Scientist: The target's only tryptophan lies in the middle of the site. What protein is this, and what is set against it?

Colleague: It is an archaeal VapB family antitoxin from a type II toxin-antitoxin system, paired with a 94-residue minibinder. Every structure and every effect on binding here comes from a prediction model, not a measurement.

Scientist: Then this is the target: MNVNLGEYYEMKLRRLIVKGIAANKTEVLRMAVTAYERQIEEEEERLVVAKAAEEEARWKNRGRKSISFDELLRRNGIDKGKL

And this is the starting binder: SDLLDLDELILTVIEDEDGNIWIFARNMSRRQARRFARRLRDAFRERGVDFTIRFLEDGRVLLIRRVINEDGELDYRVIIIYPRGATAKPDIPQ

Predicted structure:
């Protein structure tokens, strides 16, 4: 892979290679992309779980309006027979 | 069998102000909930709405999609499925 990220980031890549963390620039970039995707997914999960906890606390203090599953499907244009 | 007859499901569905959806499925095992989530994701996909599925350690199943909210910022819309025995994390110290 031929990419130039500028001096600052190229120095970071070389440091990781010199340390033996990765064999080459391509490997470092692959590892970095994988790590970043995982970081984003973990943060997504934390935010959703926190949102769920807040709503559950609200339901404990007051009721929430429920709908039927059929109504949910209707609102979203989903044919129950296709599930 | 892990198959579910949708007409036999006992489901309570709550939609919040932001359009997030909470599905309490008292008669659904964890395995059934995973299958249900995959079928629901596929049905939404046919309608042009693409969810990603995540499985929590406590048995809950998440369907997550990214949206741009009213303020132009990245946000999330979720469908959370609670199979039998799945609860909010009991993380209040005793």
């Amino acid at each position: 892979m031929n990419v130039n990220l500028g001096e600052y980031y190229e120095m970071k890549l070389r440091r990781l290679i010199v340390k033996g963390i990765a064999a080459n620039k391509t490997e470092v970039l692959r590892m970095a992309v994988t790590a970043y995707e995982r970081q984003i997914e973990e943060e997504e999960e934390r935010l959703v779980v926190a949102k769920a906890a807040e709503e559950e606390a609200r339901w404990k203090n007051r009721g929430r309006k429920s709908i039927s599953f059929d109504e949910l499907l209707r609102r979203n244009g989903i044919d129950k027979g296709k599930l | 069998s892990d198959l579910l007859d949708l007409d036999e499901l006992i489901l309570t569905v709550i939609e919040d102000e932001d359009g997030n959806i909470w599905i309490f499925a008292r008669n659904m095992s964890r395995r059934q909930a995973r299958r249900f989530a995959r079928r629901l994701r596929d049905a939404f996909r046919e309608r042009g709405v693409d969810f990603t599925i995540r499985f929590l350690e406590d048995g809950r199943v998440l369907l997550i999609r990214r949206v741009i909210n009213e303020d132009g910022e990245l946000d999330y819309r979720v469908i959370i499925i609670y199979p039998r025995g799945a609860t909010a994390k009991p993380d209040i110290p005793q």

How do they meet?

Colleague: In the model, the binder's strands lie along a target helix running through Glu44, Val48, Glu55 and that tryptophan, Trp59. The first strand pairs with the backbone of target Ile67, and the binder's helix meets the target's tail, from Phe69 to Leu83. Each variant carries replacements in the binder and is compared with the incumbent, the best design so far.

Scientist: Claim: the D18E and I80K variant is a better binder than the starting design. Agree or disagree?

Colleague: Disagree; it is predicted to bind worse. Binder Ile80 only grazes target Val48 and Ala52. Lys80 rests against Ala52 and forms a salt bridge with target Glu55, but the longer binder Glu18 brings a negative charge near that same glutamate. Repulsion, or the cost of burying lysine, may outweigh the bridge.

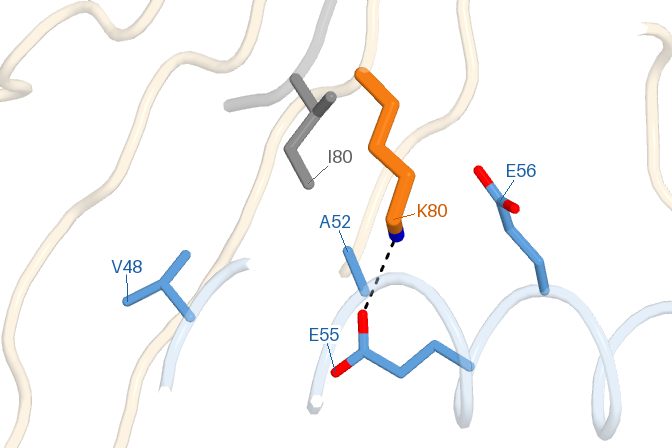
I80K near Val48, Ala52, Glu55 and Glu56, with the old side chain gray, the new one orange and target residues blue. Throughout, dashed lines are the polar contacts of just the one model drawn; the text goes by what most predictions agree on, which may be fewer bonds.

Scientist: Can R26P with F44Y out-bind the incumbent?

Colleague: No, the prediction is a tie. Binder position 26 has no steady contact either way. Tyr44 keeps the phenylalanine's contacts with target Asn76 and Ile78 and adds a hydrogen bond to Asn76, without evident benefit.

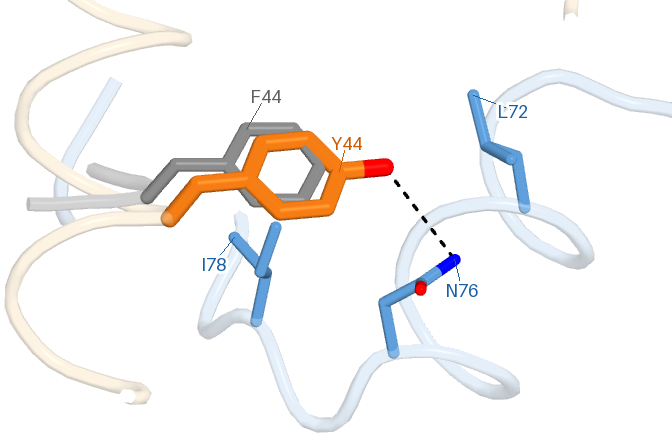
F44Y beside target Leu72, Asn76 and Ile78.

Scientist: Do E46H and Y76E leave affinity intact?

Colleague: No, predicted affinity drops sharply. Binder position 46 loses its salt bridge to target Lys82. Binder Tyr76 lies against target Glu44 and Leu47, whereas glutamate hardly reaches Val48 and Lys51. Either loss could matter.

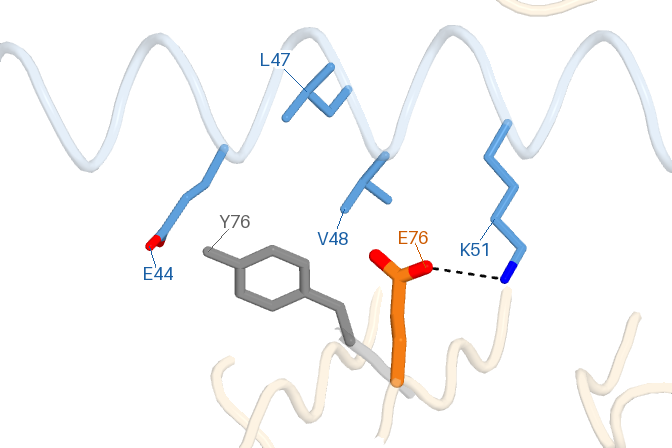
Y76E with target Glu44, Leu47, Val48 and Lys51.

Scientist: Claim: I14V with A86T improves binding. Agree?

Colleague: Disagree; the model rates it about equal. Binder Val14 touches target Trp59, Arg64 and Ser66 just as isoleucine does, so the extra carbon seems dispensable. Binder position 86 has no lasting contact.

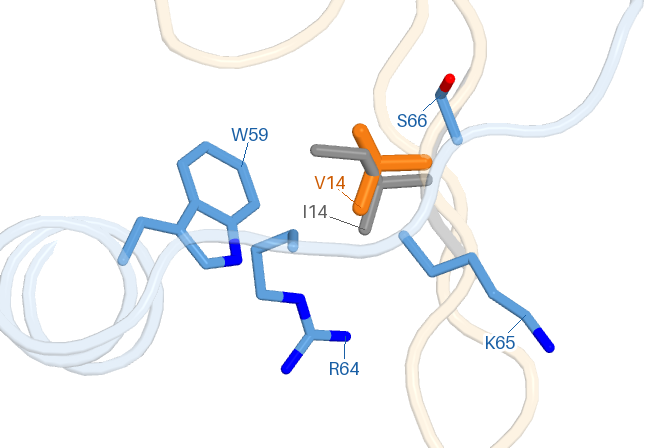
I14V among target Trp59, Arg64, Lys65 and Ser66.

Scientist: Can A43R with L56E beat the incumbent?

Colleague: No, it is predicted to fall far short, and the model cannot place it reliably. In the incumbent, binder Ala43 sits against target Ile78, and binder Leu56 against target Glu45 and Val49. Arginine may crowd the first spot, and glutamate may be repelled at the second.

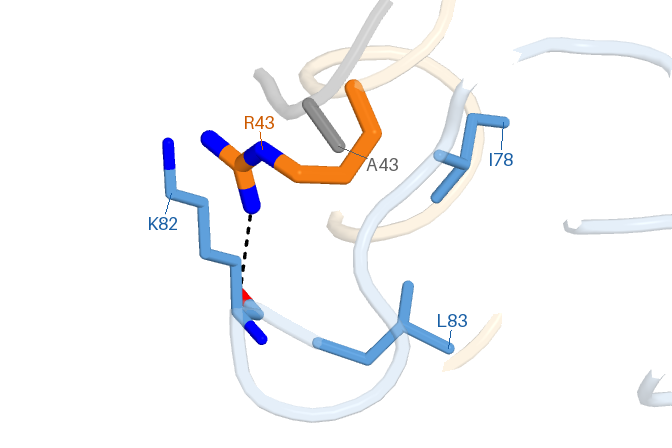
A43R near target Ile78, Lys82 and Leu83.

Scientist: Does affinity survive E46W and R54I?

Colleague: No, computed affinity drops. Binder Trp46 touches target Lys82 but cannot pair with its charge. Binder Arg54 hydrogen-bonds to the backbone of target Glu41 and forms a salt bridge with Glu45, while isoleucine merely leans on Glu45. Nonpolar contact seems a poor substitute for these charge pairs.

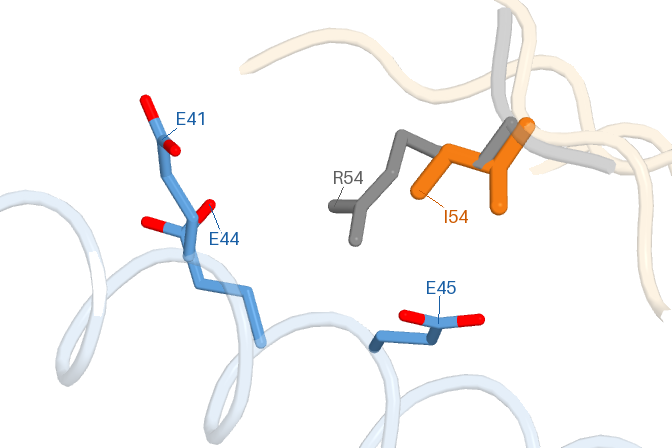
R54I facing target Glu41, Glu44 and Glu45.

Scientist: Claim: L6E with F36S makes a better binder. Agree?

Colleague: Disagree; predicted binding is worse. Binder Leu6 touches target Lys80 and Leu83, whereas Glu6 ends up near the like-charged target Asp70. Binder Ser36 gives up the phenylalanine's contact with target Phe69, and binder Asp7 loses its bridge to Lys80. Together they probably loosen the hold on the tail.

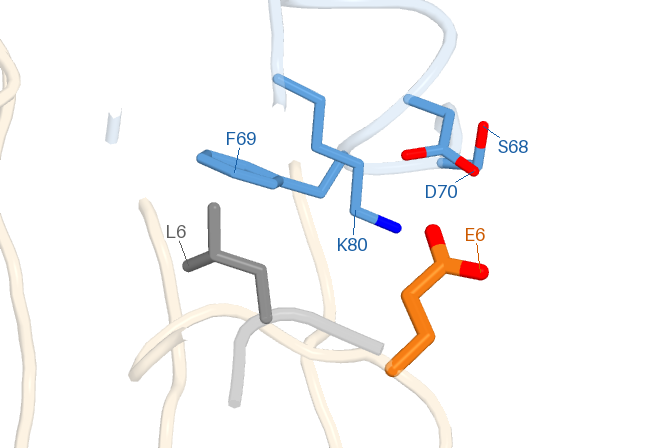
L6E, with the old binder laid onto the new pose, near target Ser68, Phe69, Asp70 and Lys80.

Scientist: Can F44Y with Y76K out-bind the incumbent?

Colleague: No, it falls short in the prediction. Binder Tyr44 again bonds to target Asn76. Binder Lys76 gains a salt bridge with target Glu44 but leaves Leu47, and binder Trp22 and Phe24 lose target Trp59. Since F44Y appears harmless earlier, Y76K is the likelier cause: the ring may matter more than a charge.

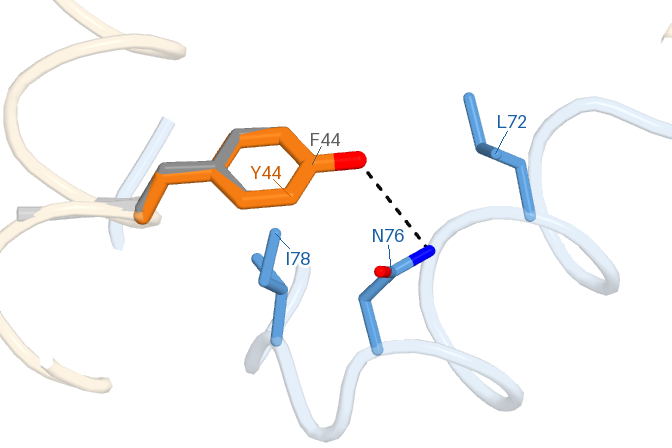
F44Y with target Leu72, Asn76 and Ile78.

Scientist: Do L6W and F44M leave affinity intact?

Colleague: Yes, the modelled affinity holds. Binder Trp6 keeps target Lys80 and Leu83 and reaches Phe69, although binder Asp7 loses its salt bridge. Binder Met44 still touches target Asn76 and Ile78. Both positions seem to accept another large hydrophobic side chain.

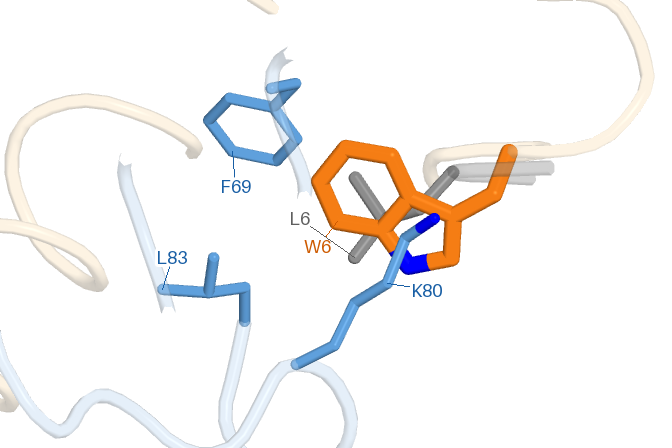
L6W against target Phe69, Lys80 and Leu83.

Scientist: Claim: E17D with I64L binds better. Agree?

Colleague: Disagree; it is expected to bind worse. Binder position 17 loses only a glancing contact with target Arg64. Binder Leu64 shifts from target Val48 to Glu44, and binder Val78 also loses Val48. Side-chain shape may matter around this valine, though neither replacement is isolated.

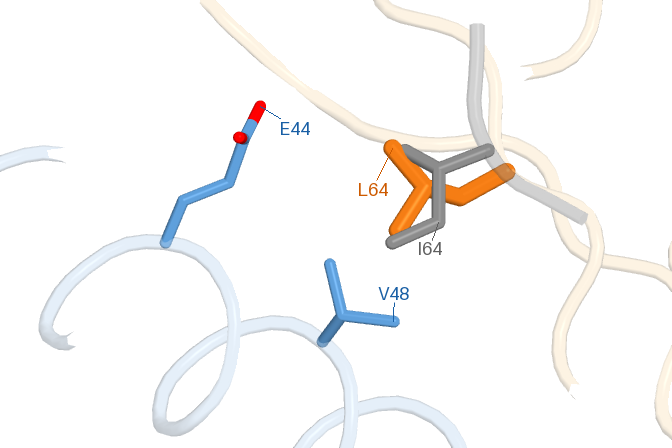
I64L beside target Glu44 and Val48.

Scientist: Can N20R with R47S beat the incumbent?

Colleague: No, the model has them tied. Binder Asn20 just brushes target Lys51, and arginine puts a like charge there. Binder Ser47 loses the arginine's hydrogen bond to the backbone of target Gly77. Both look unfavorable, but new contacts may compensate, including binder Arg54 bridging to target Glu44.

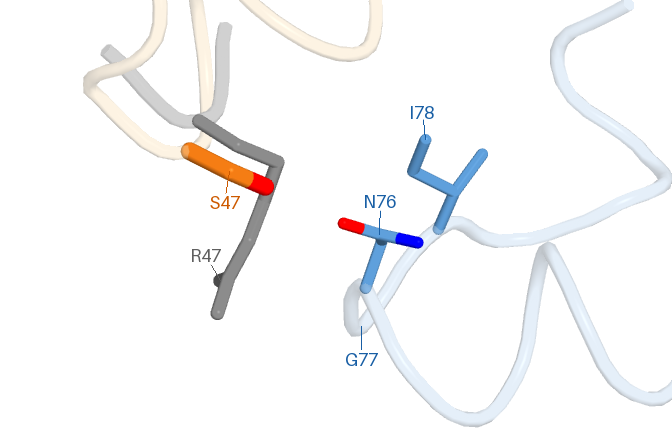
R47S near target Asn76, Gly77 and Ile78.

Scientist: Do D16M and F44Y leave affinity intact?

Colleague: No, predicted affinity actually increases, and this variant becomes the incumbent. Binder Asp16 holds a negative charge near target Glu55; methionine removes it and lies against Glu55 and Trp59. Binder Asn20 gains a hydrogen bond to Glu55, and Tyr44 bonds to target Asn76. F44Y brings no gain in its other pairings, so D16M is the likelier contributor.

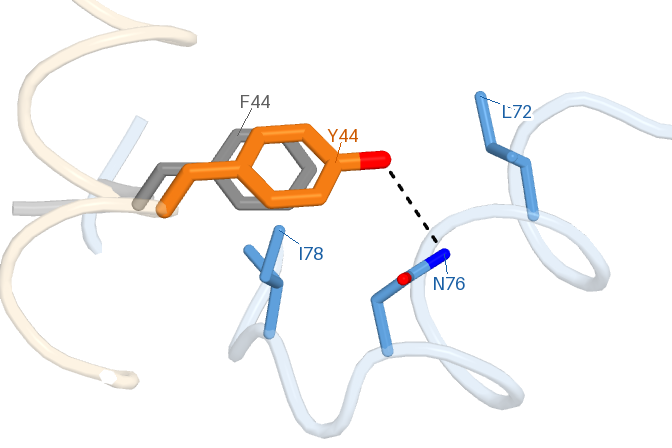
F44Y next to target Leu72, Asn76 and Ile78.

Scientist: Claim: L56W with D75A improves on this new incumbent. Agree?

Colleague: Disagree; predicted binding is far worse, with no trustworthy model of the complex. Tryptophan may be too bulky where binder Leu56 meets target Glu45 and Val49, and alanine cannot make binder Asp75's salt bridge with target Lys51. Both variants that replace Leu56 fare very badly, but each carries another change.

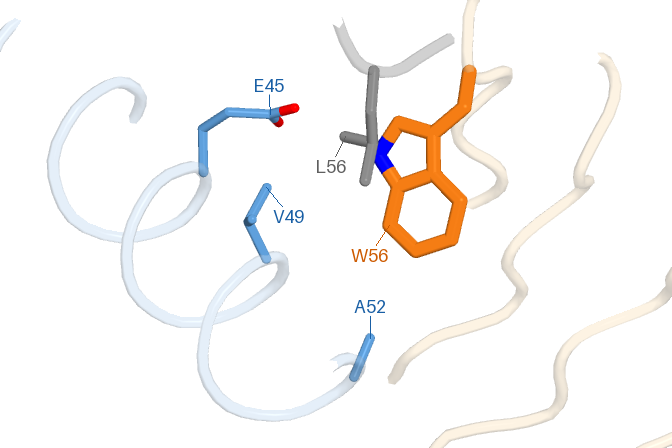
L56W with target Glu45, Val49 and Ala52.

Scientist: Can E15Q with R54F out-bind the incumbent?

Colleague: No, it falls far short in the model. Binder Gln15 reduces a salt bridge with target Arg75 to a hydrogen bond and loses Ile67. Binder Phe54 touches target Glu45 but forfeits the arginine's bridge, which in this incumbent goes to Glu41. Again, removing complementary charges appears costly.

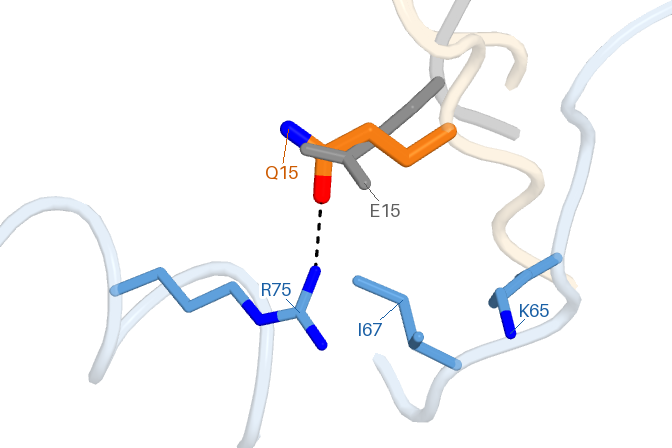
E15Q near target Lys65, Ile67 and Arg75.

Scientist: Does affinity survive Y44L and I64T?

Colleague: No, predicted affinity drops. Binder Leu44 keeps target Ile78 but loses Asn76, which phenylalanine, tyrosine and methionine all reach. Binder Thr64 still touches target Val48, though with a smaller, more polar side chain. Either could weaken the fit.

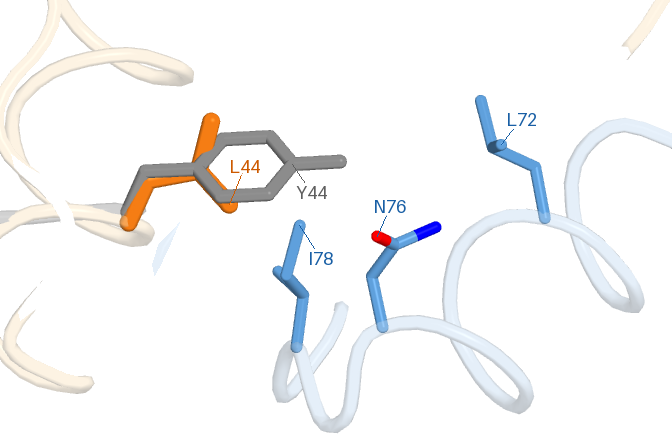
Y44L beside target Leu72, Asn76 and Ile78.

Scientist: Claim: I23V with V78A is a better binder. Agree?

Colleague: Disagree; computed binding is about equal. Binder Ile23 has only marginal contact with target Phe69 and Leu72, so valine gives up little. Binder Ala78 still reaches target Val48, suggesting a small side chain suffices there.

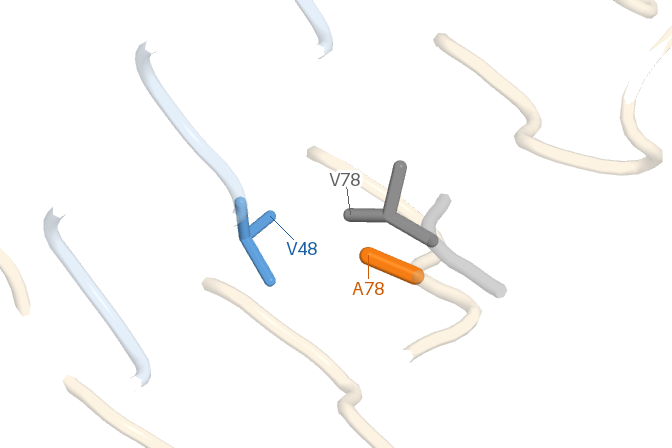
V78A against target Val48.

Scientist: Can L9Y with W22Y beat the incumbent?

Colleague: Yes, the model says it can, and both replacements are carried forward. Binder position 9 has no steady contact either way. Binder Trp22 touches target Glu56 and Trp59 in the outgoing incumbent; tyrosine lies along Ala52, Glu55 and Trp59 and hydrogen-bonds to Glu55. A ring with a hydroxyl plausibly suits this partly charged surface, although W22Y is not tested alone.

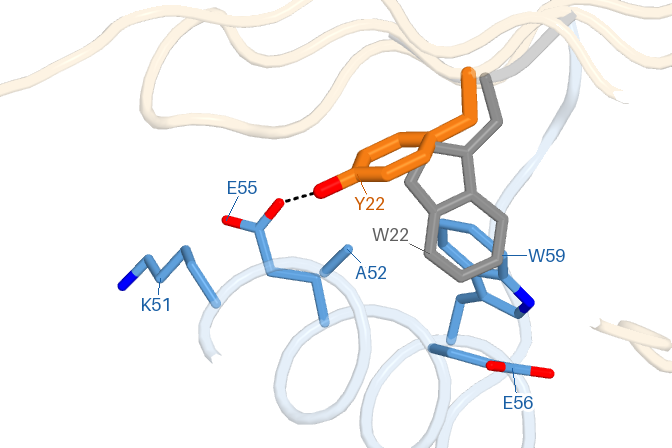
W22Y among target Lys51, Ala52, Glu55, Glu56 and Trp59.

Scientist: Do V13Y and L40F leave affinity intact?

Colleague: No, predicted affinity drops steeply. Binder Val13 pairs with the backbone of target Ile67 and nestles among Ile67, Phe69 and Leu72. Tyrosine loses the backbone bond and Phe69. Binder Phe40 keeps target Phe69 and adds Leu83, but binder Asn20 and Tyr22 lose their bonds to target Glu55. The added bulk may pry the chains out of alignment.

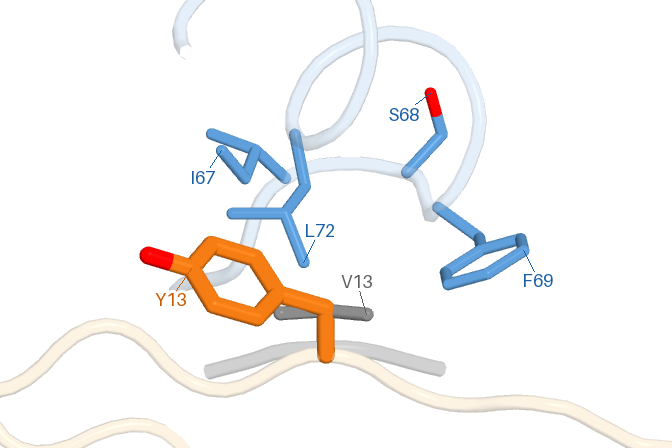
V13Y with target Ile67, Ser68, Phe69 and Leu72.

Scientist: Claim: E8K with T52D binds better than the incumbent. Agree?

Colleague: Agree, it is predicted to bind better and becomes the incumbent. Neither binder position has a steady target contact before or after. Binder Arg54 gains contact with target Glu45, and binder Arg60 with target Val49, but the contacts do not explain why these replacements help.

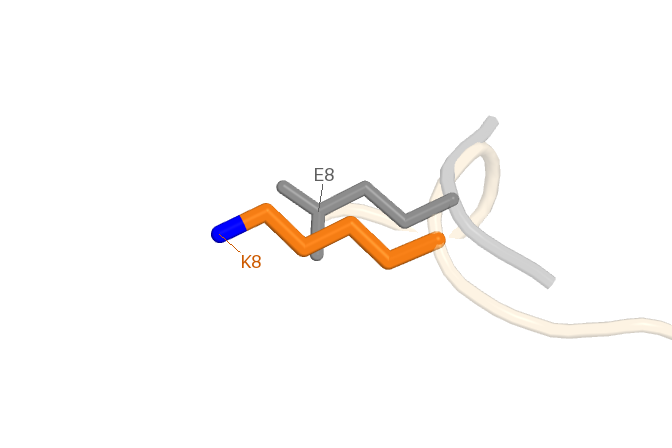
E8K, with no target residue close enough to be drawn.

Scientist: Which design is best overall?

Colleague: That one, carrying E8K, L9Y, D16M, W22Y, F44Y and T52D. It is predicted to bind far better than the start, with a confidently modelled interface. Its sequence is: SDLLDLDKYILTVIEMEDGNIYIFARNMSRRQARRFARRLRDAYRERGVDFDIRFLEDGRVLLIRRVINEDGELDYRVIIIYPRGATAKPDIPQ

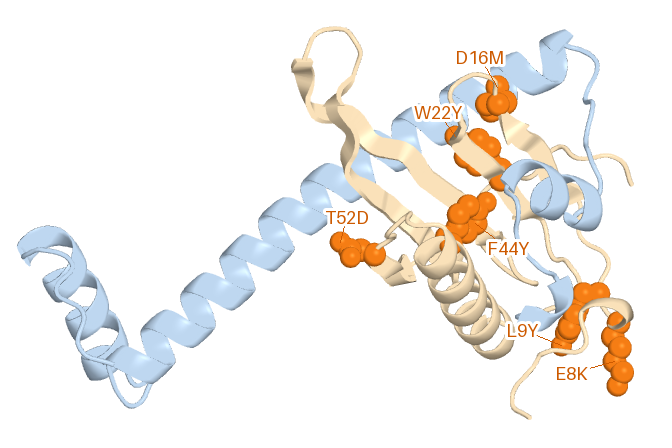
The whole final complex, target pale blue and binder pale orange, with side chains that differ from the start as orange spheres.

Scientist: So what does this target want from a binder?

Colleague: Most replacements come without an isolating comparison, so the preferences are inferences. Along the target's helix, the predictions favor a hydrophobic patch of binder Leu56, Leu62, Ile64 and Tyr76 over the region around target Val48, with binder Arg54 facing the neighboring glutamates. Near target Glu55 and Trp59, they favor uncharged side chains: methionine at binder 16 and a hydrogen-bonding tyrosine at 22.

Toward the tail, they favor a compact binder Val13 that preserves backbone pairing with target Ile67, and large hydrophobic side chains at binder 6 and 36 around target Phe69 and Leu83. Binder 43 is best left small, and 44 needs enough reach for target Asn76 and Ile78; its hydrogen bond seems optional and is absent from the final model. Binder Glu15 and Glu46 supply the charges for target Arg75 and Lys82.

Scientist: And what should be avoided?

Colleague: The predictions disfavor bulk at binder 13, 43 or 56, charge at 56 or 76, and acids brought close to the target's own acids. They also disfavor trading established salt bridges for nonpolar contact, while a new salt bridge is no guarantee of a gain.